The target is an ANTAR domain-containing protein from Mycobacteriaceae, possibly a single domain of the full protein. Its binding site spans helices and adjoining loops, with a mixture of charged and nonpolar side chains.

Target sequence: MTTPSRREDPSSRRMIDLATGMLMGLRGCSERDAFDDLVKAVHETGIGPAALATALVHLVGGERDGVPHQTEAALVWGHLLPARVASAAVAE

The binder is a nanobody, and it starts from this sequence: QLQLVESGGGLVQAGGSMRLSCAASGSVDDYDAGWHRQAPGKQRELVAAILDGYTYYDDSVKGRFTISRDNTKNTVYLQMNSLKVEDTAVYYCARLLRGGGSKLYWGQGTQVTVSS

Folding the sequences together gives this model.
Amino acid sequence: MTTPSRREDPSSRRMIDLATGMLMGLRGCSERDAFDDLVKAVHETGIGPAALATALVHLVGGERDGVPHQTEAALVWGHLLPARVASAAVAE
Amino acid sequence: QLQLVESGGGLVQAGGSMRLSCAASGSVDDYDAGWHRQAPGKQRELVAAILDGYTYYDDSVKGRFTISRDNTKNTVYLQMNSLKVEDTAVYYCARLLRGGGSKLYWGQGTQVTVSS
Repeated sequence: MTTPSRREDPSSRRMIDLATGMLMGLRGCSERDAFDDLVKAVHETGIGPAALATALVHLVGGERDGVPHQTEAALVWGHLLPARVASAAVAE
Repeated sequence: QLQLVESGGGLVQAGGSMRLSCAASGSVDDYDAGWHRQAPGKQRELVAAILDGYTYYDDSVKGRFTISRDNTKNTVYLQMNSLKVEDTAVYYCARLLRGGGSKLYWGQGTQVTVSS
């Protein structure tokens, strides 16, 4: 039986890599810790890793085009954004 | 609907080993799997997971626990070695089915008790 695989899709891999990098910056953590954070979020929400990563990338980018799962991504990671904004404001 | 049944739990002395099994009632080829646990008075936590060829382990179990699966038996395992009293919990398996919409399925749980 042929297994559909999103692991080989270049755009899915790109989104997962971008989200991992964003989590490294938002949390100040290693790549492995950031990827573990994504895995935990997948298991908490029931949303696949590429879709959840895409939602995070759009959330961080401030986009409002209503991509799927933005609410779930905000529930998981939204608390990180005000801290980063507050830190940048202090540096001004 | 997919049903998951955990087995293999029980009482074990600290330092011992135990293997948990999670059998599914239906044939499912493309899924992510995980083991969670809930100790008395604590929130449920993810212990180990398989996702796309990556394995995740909580820091508290790294090097001691191994998640694996056997698709011919439609079963996911958690091998637990060097058990500690703090590993005492109800262990739940979970599966995330991919393709055509995500659904997270949970087992009923199996008690693991580690005595000193």

All structures here are modeled, so every effect on binding is a prediction rather than a measurement. Residues are numbered sequentially along each chain, not by an antibody scheme. Each candidate makes changes to the template, the best binder so far. The first template cannot be placed reliably on the target.

The first candidate combines Y54L in CDR2 with S102Q in CDR3, where neither original residue has defined contacts. It is expected to be a weaker binder, though with some doubt, and is set aside. Its placement is also uncertain, so contacts offer no explanation.

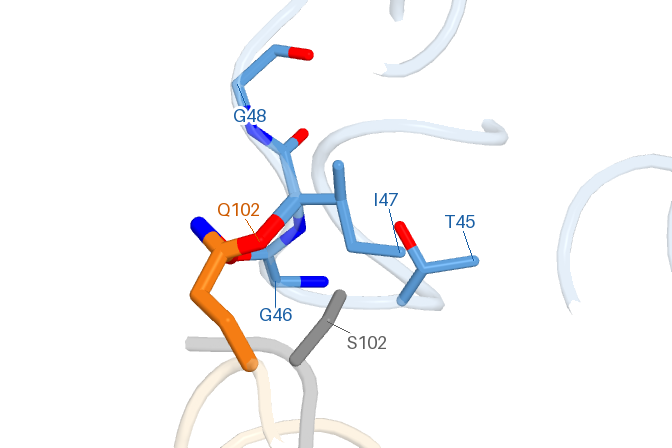
S102Q is shown by target Thr45, Gly46, Ile47 and Gly48, with the old binder laid onto the new pose, the old side chain gray, the new one orange and target residues blue. The close-ups each come from a single predicted structure, whose polar contacts are dashed; the text goes by what most predictions agree on, which may be fewer bonds.

Y54F removes only the hydroxyl of binder Tyr54, which has no established partner. The change is predicted to weaken binding, and the template stays. No dependable pose emerges to show why.

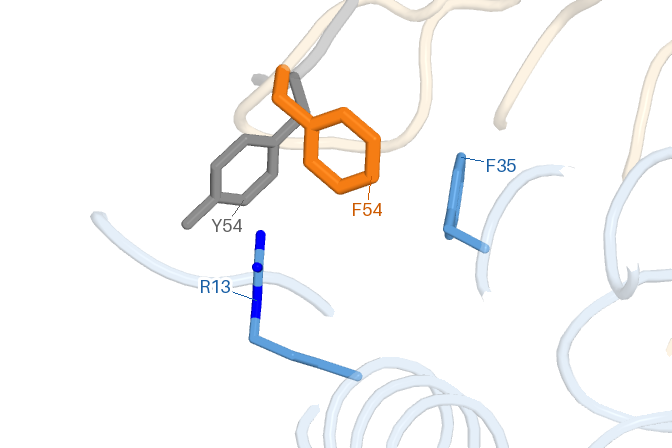
Y54F is shown near target Arg13 and Phe35, with the old binder laid onto the new pose.

Y54R replaces the same tyrosine with a long, positively charged side chain. This is predicted to boost binding greatly, and the candidate becomes the template. The binder now takes a defined position, with its Arg54 forming a salt bridge to target Glu31 and resting against target Phe35. Arginine can pair with a carboxylate while lying along an aromatic ring, a combination that probably anchors CDR2.

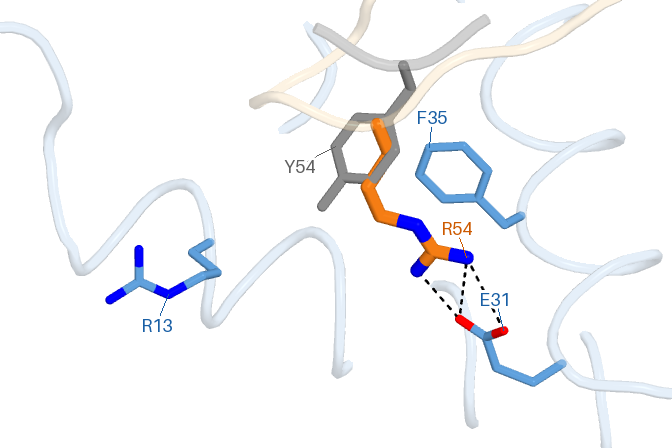
Y54R is shown with target Arg13, Glu31 and Phe35.

L96I/R98E/K103S alters CDR3. Binder Leu96 grazes target Val42 and the Gly46 to Gly48 loop, Arg98 brushes target Arg7, and Lys103 shares a backbone hydrogen bond with target Gly46. The candidate is expected to be a stronger binder, and all three changes carry forward. Ile96 packs against target Val42 and His43, Glu98 forms a salt bridge to target Arg6, and Ser103 only skims target Gly46. Binder Asp30 and Asp32 also gain contacts, while binder Leu104 leaves target His43. Reversing a charge beside the target's arginines plausibly helps, although no single change can take the credit.

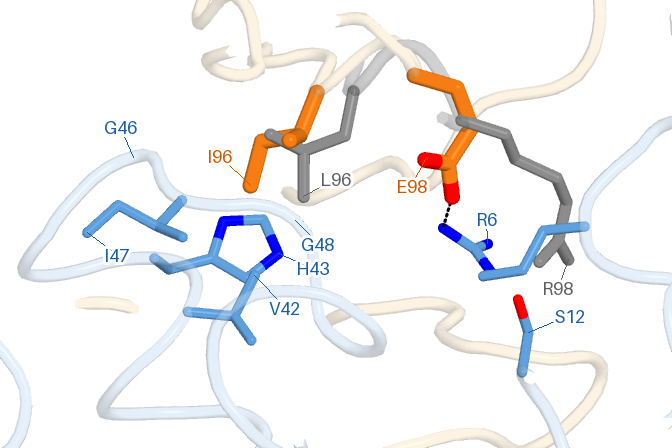
L96I/R98E is shown with target Arg6, Val42, His43 and Gly46 to Gly48.

R54H changes the arginine that meets target Glu31 and Phe35 but also lies near the like charge of target Arg32. Binding is predicted to diminish, so Arg54 stays. His54 keeps the contact with Phe35 and loses the salt bridge. Histidine is shorter and mostly neutral, and the lost attraction apparently outweighs any relief from repulsion.

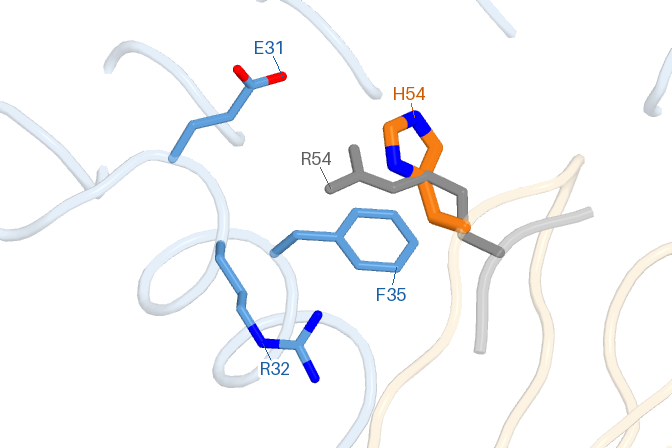
R54H is shown beside target Glu31, Arg32 and Phe35.

Y56N/I96L replaces the CDR2 tyrosine lying across target Asp36, Val39 and Lys40, along with the isoleucine against target Val42 and His43. The pair is predicted to weaken binding sharply and is dropped. The binder shifts, with Asn56 scarcely reaching the helix and Leu96 moving to target Gly48. Poorer packing in both places is a likely cause.

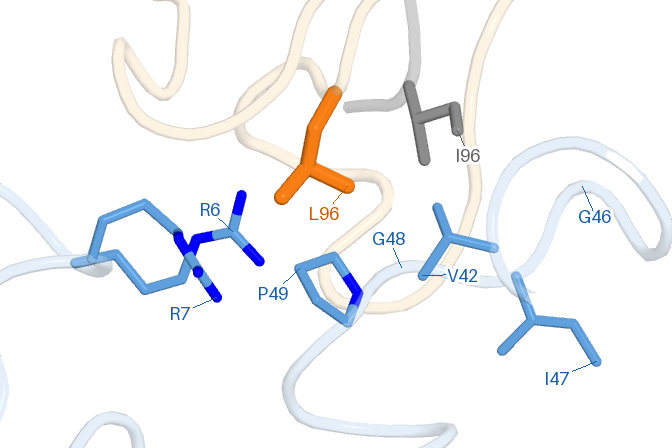
I96L is shown with target Val42 and Gly46 to Pro49.

L51W enlarges a CDR2 leucine seated among target Phe35, Val39, Val42 and Pro49. This candidate is expected to be a weaker binder, and Leu51 is retained. Trp51 reaches target Ile16 and keeps Phe35 and Pro49, but loses both valines. The bulky indole seems to fit this nonpolar patch less well than leucine.

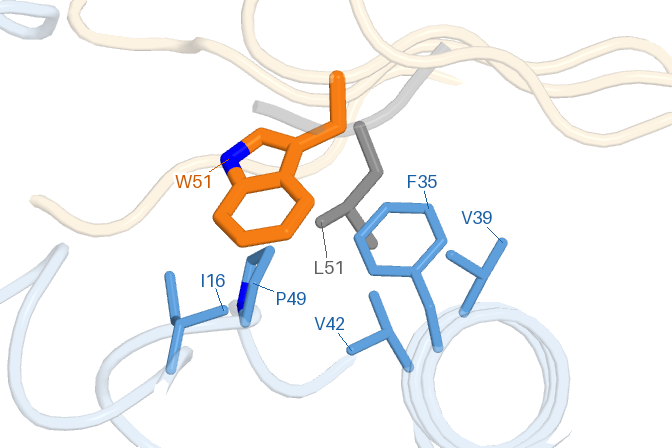
L51W is shown among target Ile16, Phe35, Val39, Val42 and Pro49.

A33P/L104S changes a CDR1 alanine that lightly touches target His43 and a CDR3 leucine that rests on target Gly46. Together they are predicted to strengthen binding, and both enter the template. Pro33 and Ser104 make only faint contact with those same partners, while binder Ile96 gains target Gly46 and binder Leu51 loses target Val42. The contacts do not clearly explain the gain. Proline may stiffen CDR1, or the smaller serine may leave room for Ile96.

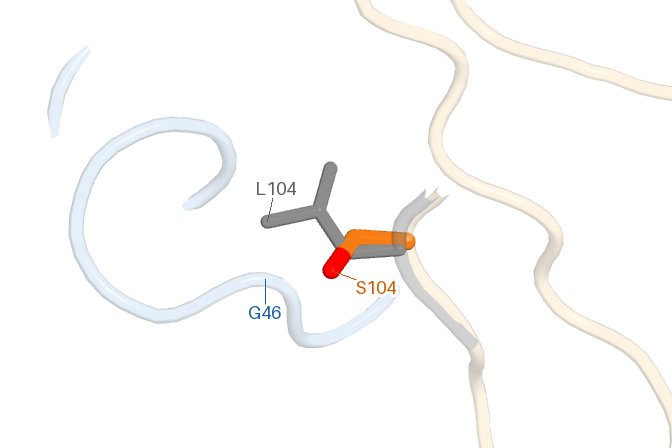
L104S is shown next to target Gly46.

In Y31D/I96L/E98R, the outgoing Tyr31 grazes target Arg7, and Ile96 sits against target Val42, His43 and Gly46. Binder Glu98 pairs with target Arg6 and hydrogen bonds to the backbone of target Ala50 and Ala51. The candidate is expected to be a far weaker binder and is discarded. It no longer adopts a reliable pose. Arginine at position 98 could repel Arg6 and cannot accept hydrogen bonds as glutamate does, though the other changes may contribute.

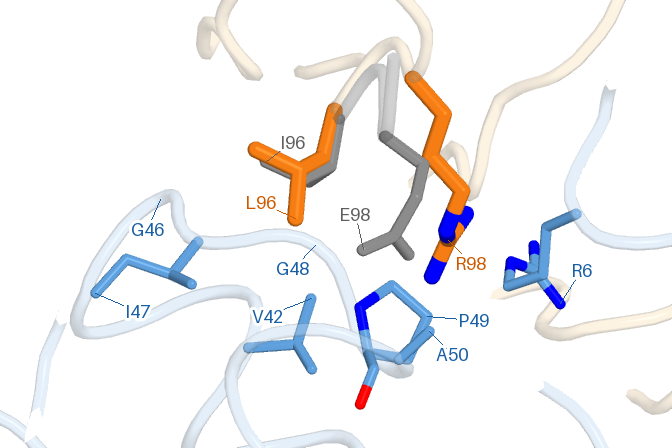
I96L/E98R is shown near target Arg6, Val42 and Gly46 to Ala50, with the candidate laid onto the template's pose.

D32I/Y56L/S104D involves all three CDRs. Binder Asp32 pairs with target Arg6 and touches Pro49, Tyr56 covers target Asp36, Val39 and Lys40, and Ser104 skims target Gly46. A large drop in binding is predicted, leaving the template as it is. Ile32 keeps target Pro49 and Asp104 packs against target Gly46, but Leu56 misses target Lys40. Target Arg6 loses its salt bridges to binder positions 32, 52 and 98, and the breakup of this acidic cluster probably contributes to the drop.

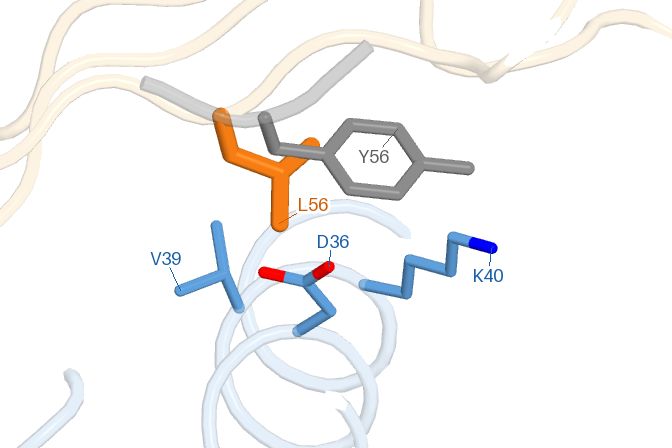
Y56L is shown against target Asp36, Val39 and Lys40.

L51F puts an aromatic ring in place of the leucine that now contacts target Phe35, Val39 and Pro49. It is predicted to diminish binding greatly and is not kept. Phe51 adds target Leu38 and Val42, but the pose moves, and binder Asp30 and Asp32 lose their bonds to target Arg6. As with tryptophan, extra bulk seems a poor fit: a side chain can gain local contacts while displacing its neighbors.

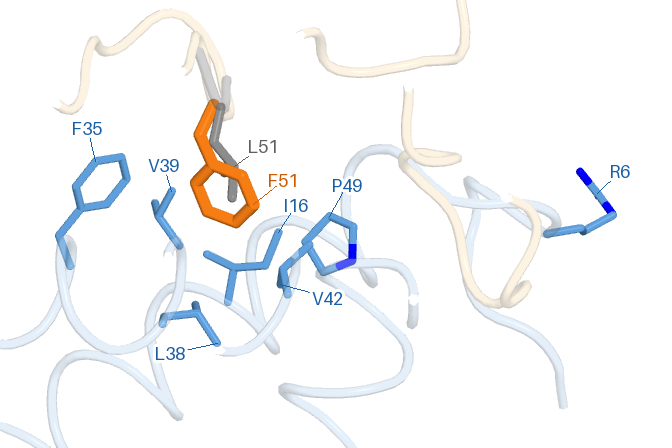
L51F is shown among target Phe35, Leu38, Val39, Val42 and Pro49.

Y56N, now on its own, removes the ring spanning target Asp36, Val39 and Lys40. The result is expected to be a much weaker binder, so Tyr56 remains. Asn56 hydrogen bonds to target Asp36 and still meets Val39, but not Lys40, and binder Asp32 and Asp52 lose their salt bridges to target Arg6. A new hydrogen bond apparently cannot replace the ring's broad packing surface.

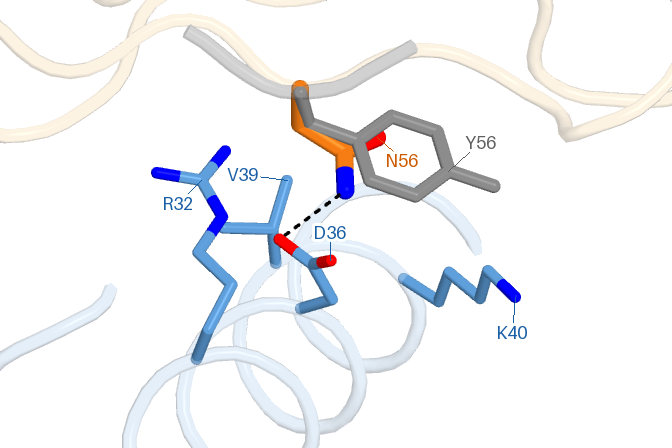
Y56N is shown with target Arg32, Asp36, Val39 and Lys40.

Y56G/G100A takes the same tyrosine off the target helix and adds a methyl group to a CDR3 glycine that has no lasting target contact. Binding is predicted to weaken substantially, and neither change is adopted. Gly56 only brushes target Asp36, and Ala100 finds no steady partner. Loss of the ring is the likelier cause, though alanine could also restrict the loop.

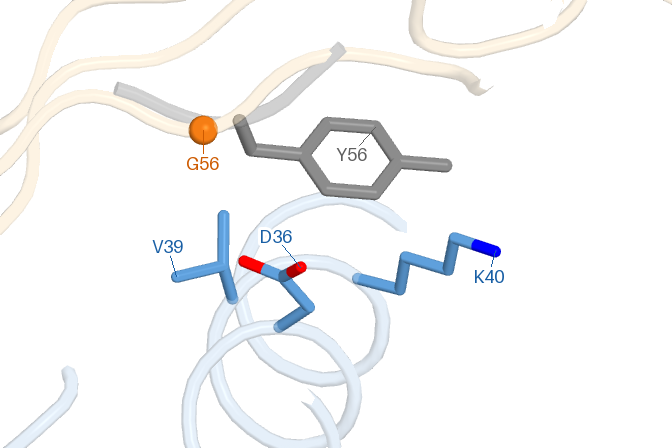
Y56G is shown opposite target Asp36, Val39 and Lys40.

D32M/Y56R exchanges the aspartate beside target Arg6 and Pro49 and the tyrosine on target Asp36, Val39 and Lys40. These changes are predicted to diminish binding severely, and the template holds. Met32 lies against target Val39, Val42 and His43, giving up the salt bridge. Arg56 touches target Asp36 and Val39 without forming an ion pair, which suggests that a nearby opposite charge is not enough to make arginine useful.

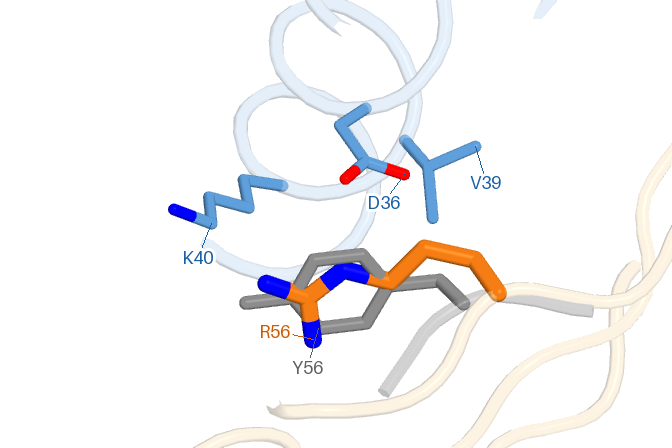
Y56R is shown beside target Asp36, Val39 and Lys40.

Y56N/E98R changes that tyrosine together with the glutamate that holds target Arg6 and the backbone of Ala50 and Ala51. A far weaker binder is expected, and the candidate is set aside. Asn56 again hydrogen bonds to target Asp36, while Arg98 makes only glancing contact with target Glu8, Pro49 and Ala50. Losing the glutamate's bonds probably hurts, but Y56N is already very costly alone, so the share due to E98R is unclear.

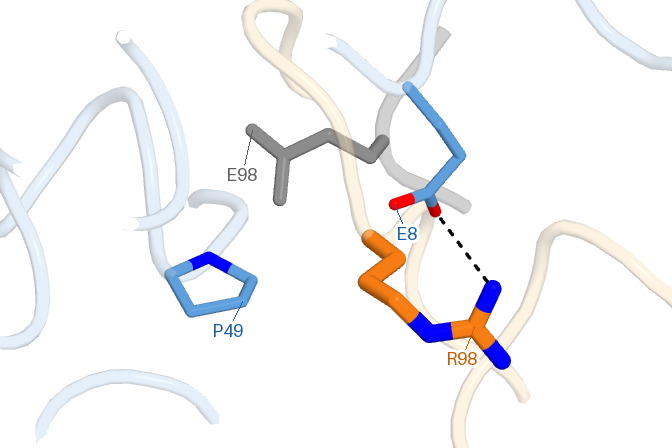
E98R is shown near target Glu8 and Pro49, with the old binder laid onto the new pose.

D29R reverses the charge of a CDR1 residue that just reaches target Arg7. It is predicted to leave binding about the same, and the template keeps Asp29. Arg29 forms a salt bridge with target Glu8. Such a pair may add little at the edge of an interface, where water competes for both charges.

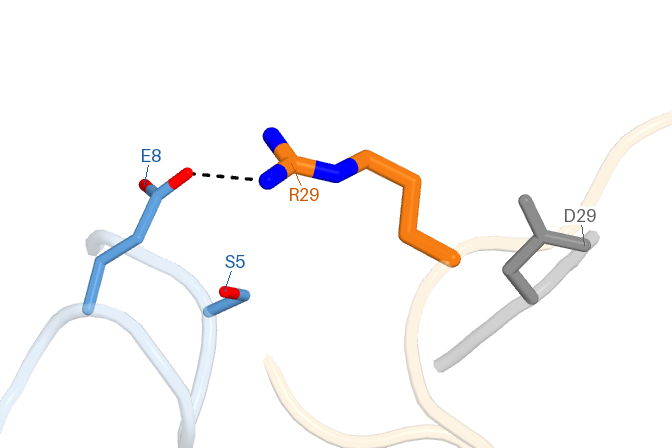
D29R is shown with target Ser5 and Glu8.

D29T/Y31F/I96Y alters two CDR1 residues that graze target Arg7, plus the isoleucine on target Val42, His43 and Gly46. The combination is predicted to weaken binding greatly and is dropped. Thr29 and Phe31 have no stable partners. Tyr96 hydrogen bonds to target His43 but loses Val42, and binder Asp52 trades target Arg6 for Arg13. The larger ring may unsettle the interface, although the CDR1 changes could do so too.

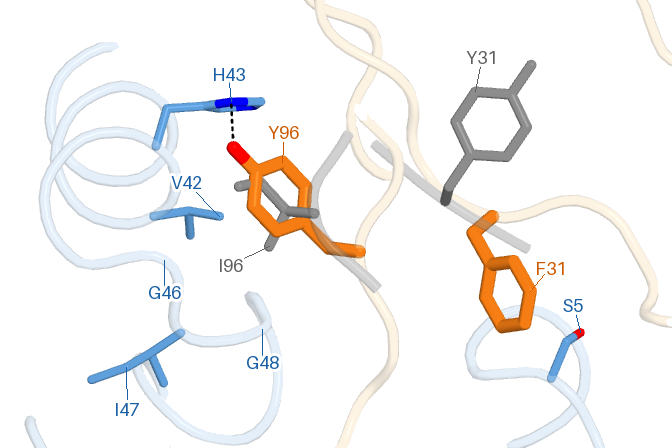
Y31F/I96Y is shown with target Ser5, Val42, His43 and Gly46 to Gly48.

Y56R/I96L replaces the tyrosine on target Asp36, Val39 and Lys40 and the isoleucine on target Val42, His43 and Gly46. This candidate is expected to be a much weaker binder and is not adopted. It cannot be placed with confidence, so disrupted packing along the helix is only a plausible explanation.

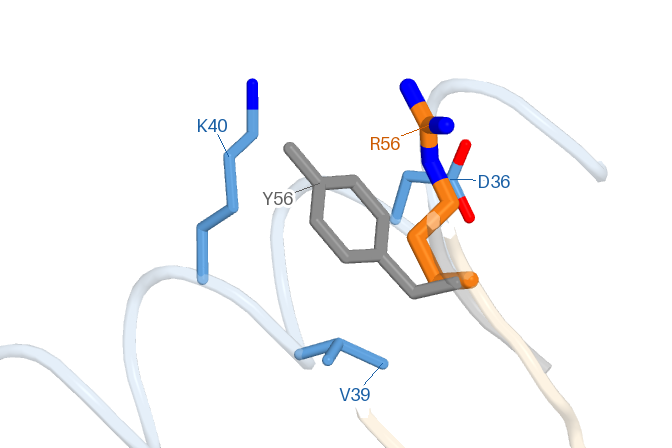
Y56R is shown by target Asp36, Val39 and Lys40, with the candidate laid onto the template's pose.

The best design overall carries A33P/Y54R/L96I/R98E/K103S/L104S. It has a confidently modeled interface and is expected to be a far stronger binder than the starting nanobody.

Its sequence is: QLQLVESGGGLVQAGGSMRLSCAASGSVDDYDPGWHRQAPGKQRELVAAILDGRTYYDDSVKGRFTISRDNTKNTVYLQMNSLKVEDTAVYYCARILEGGGSSSYWGQGTQVTVSS

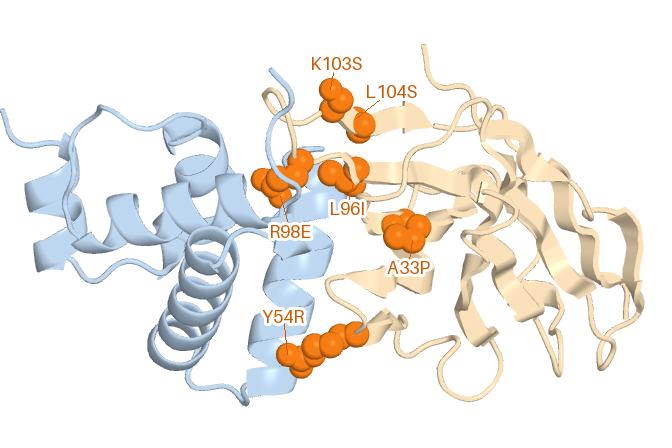
The whole complex is shown with the target pale blue, the binder pale orange and the side chains that differ from the start as orange spheres.

Against this target, the predictions favor matched charges around a closely fitted nonpolar center. Binder Asp32, Asp52 and Glu98 surround target Arg6, and binder Asp30 pairs with target Arg7. Glu98 also bonds to the target backbone at Ala50 and Ala51. Binder position 54 favors arginine, which reaches target Glu31 and Phe35 and gives the only predicted gain traced to a single change.

In the center, the models favor binder Leu51 against target Phe35, Val39 and Pro49, and Tyr56 across target Asp36, Val39 and Lys40. Binder Ile96 appears to suit target Val42, His43 and Gly46, although it is never varied alone. The binder's framework residues His36 and Leu46 add packing on target His43, its Ser102 holds the target loop at Ile47 and Gly48, and its Pro33 and Ser104 are favored as a pair.

The predictions argue against aromatic bulk at binder position 51 and against giving up Arg54 or Tyr56. Less directly, from combined changes, they also disfavor removing the acids at binder positions 32 and 98. A new contact is unlikely to help if it pulls the binder's acidic cluster away from target Arg6.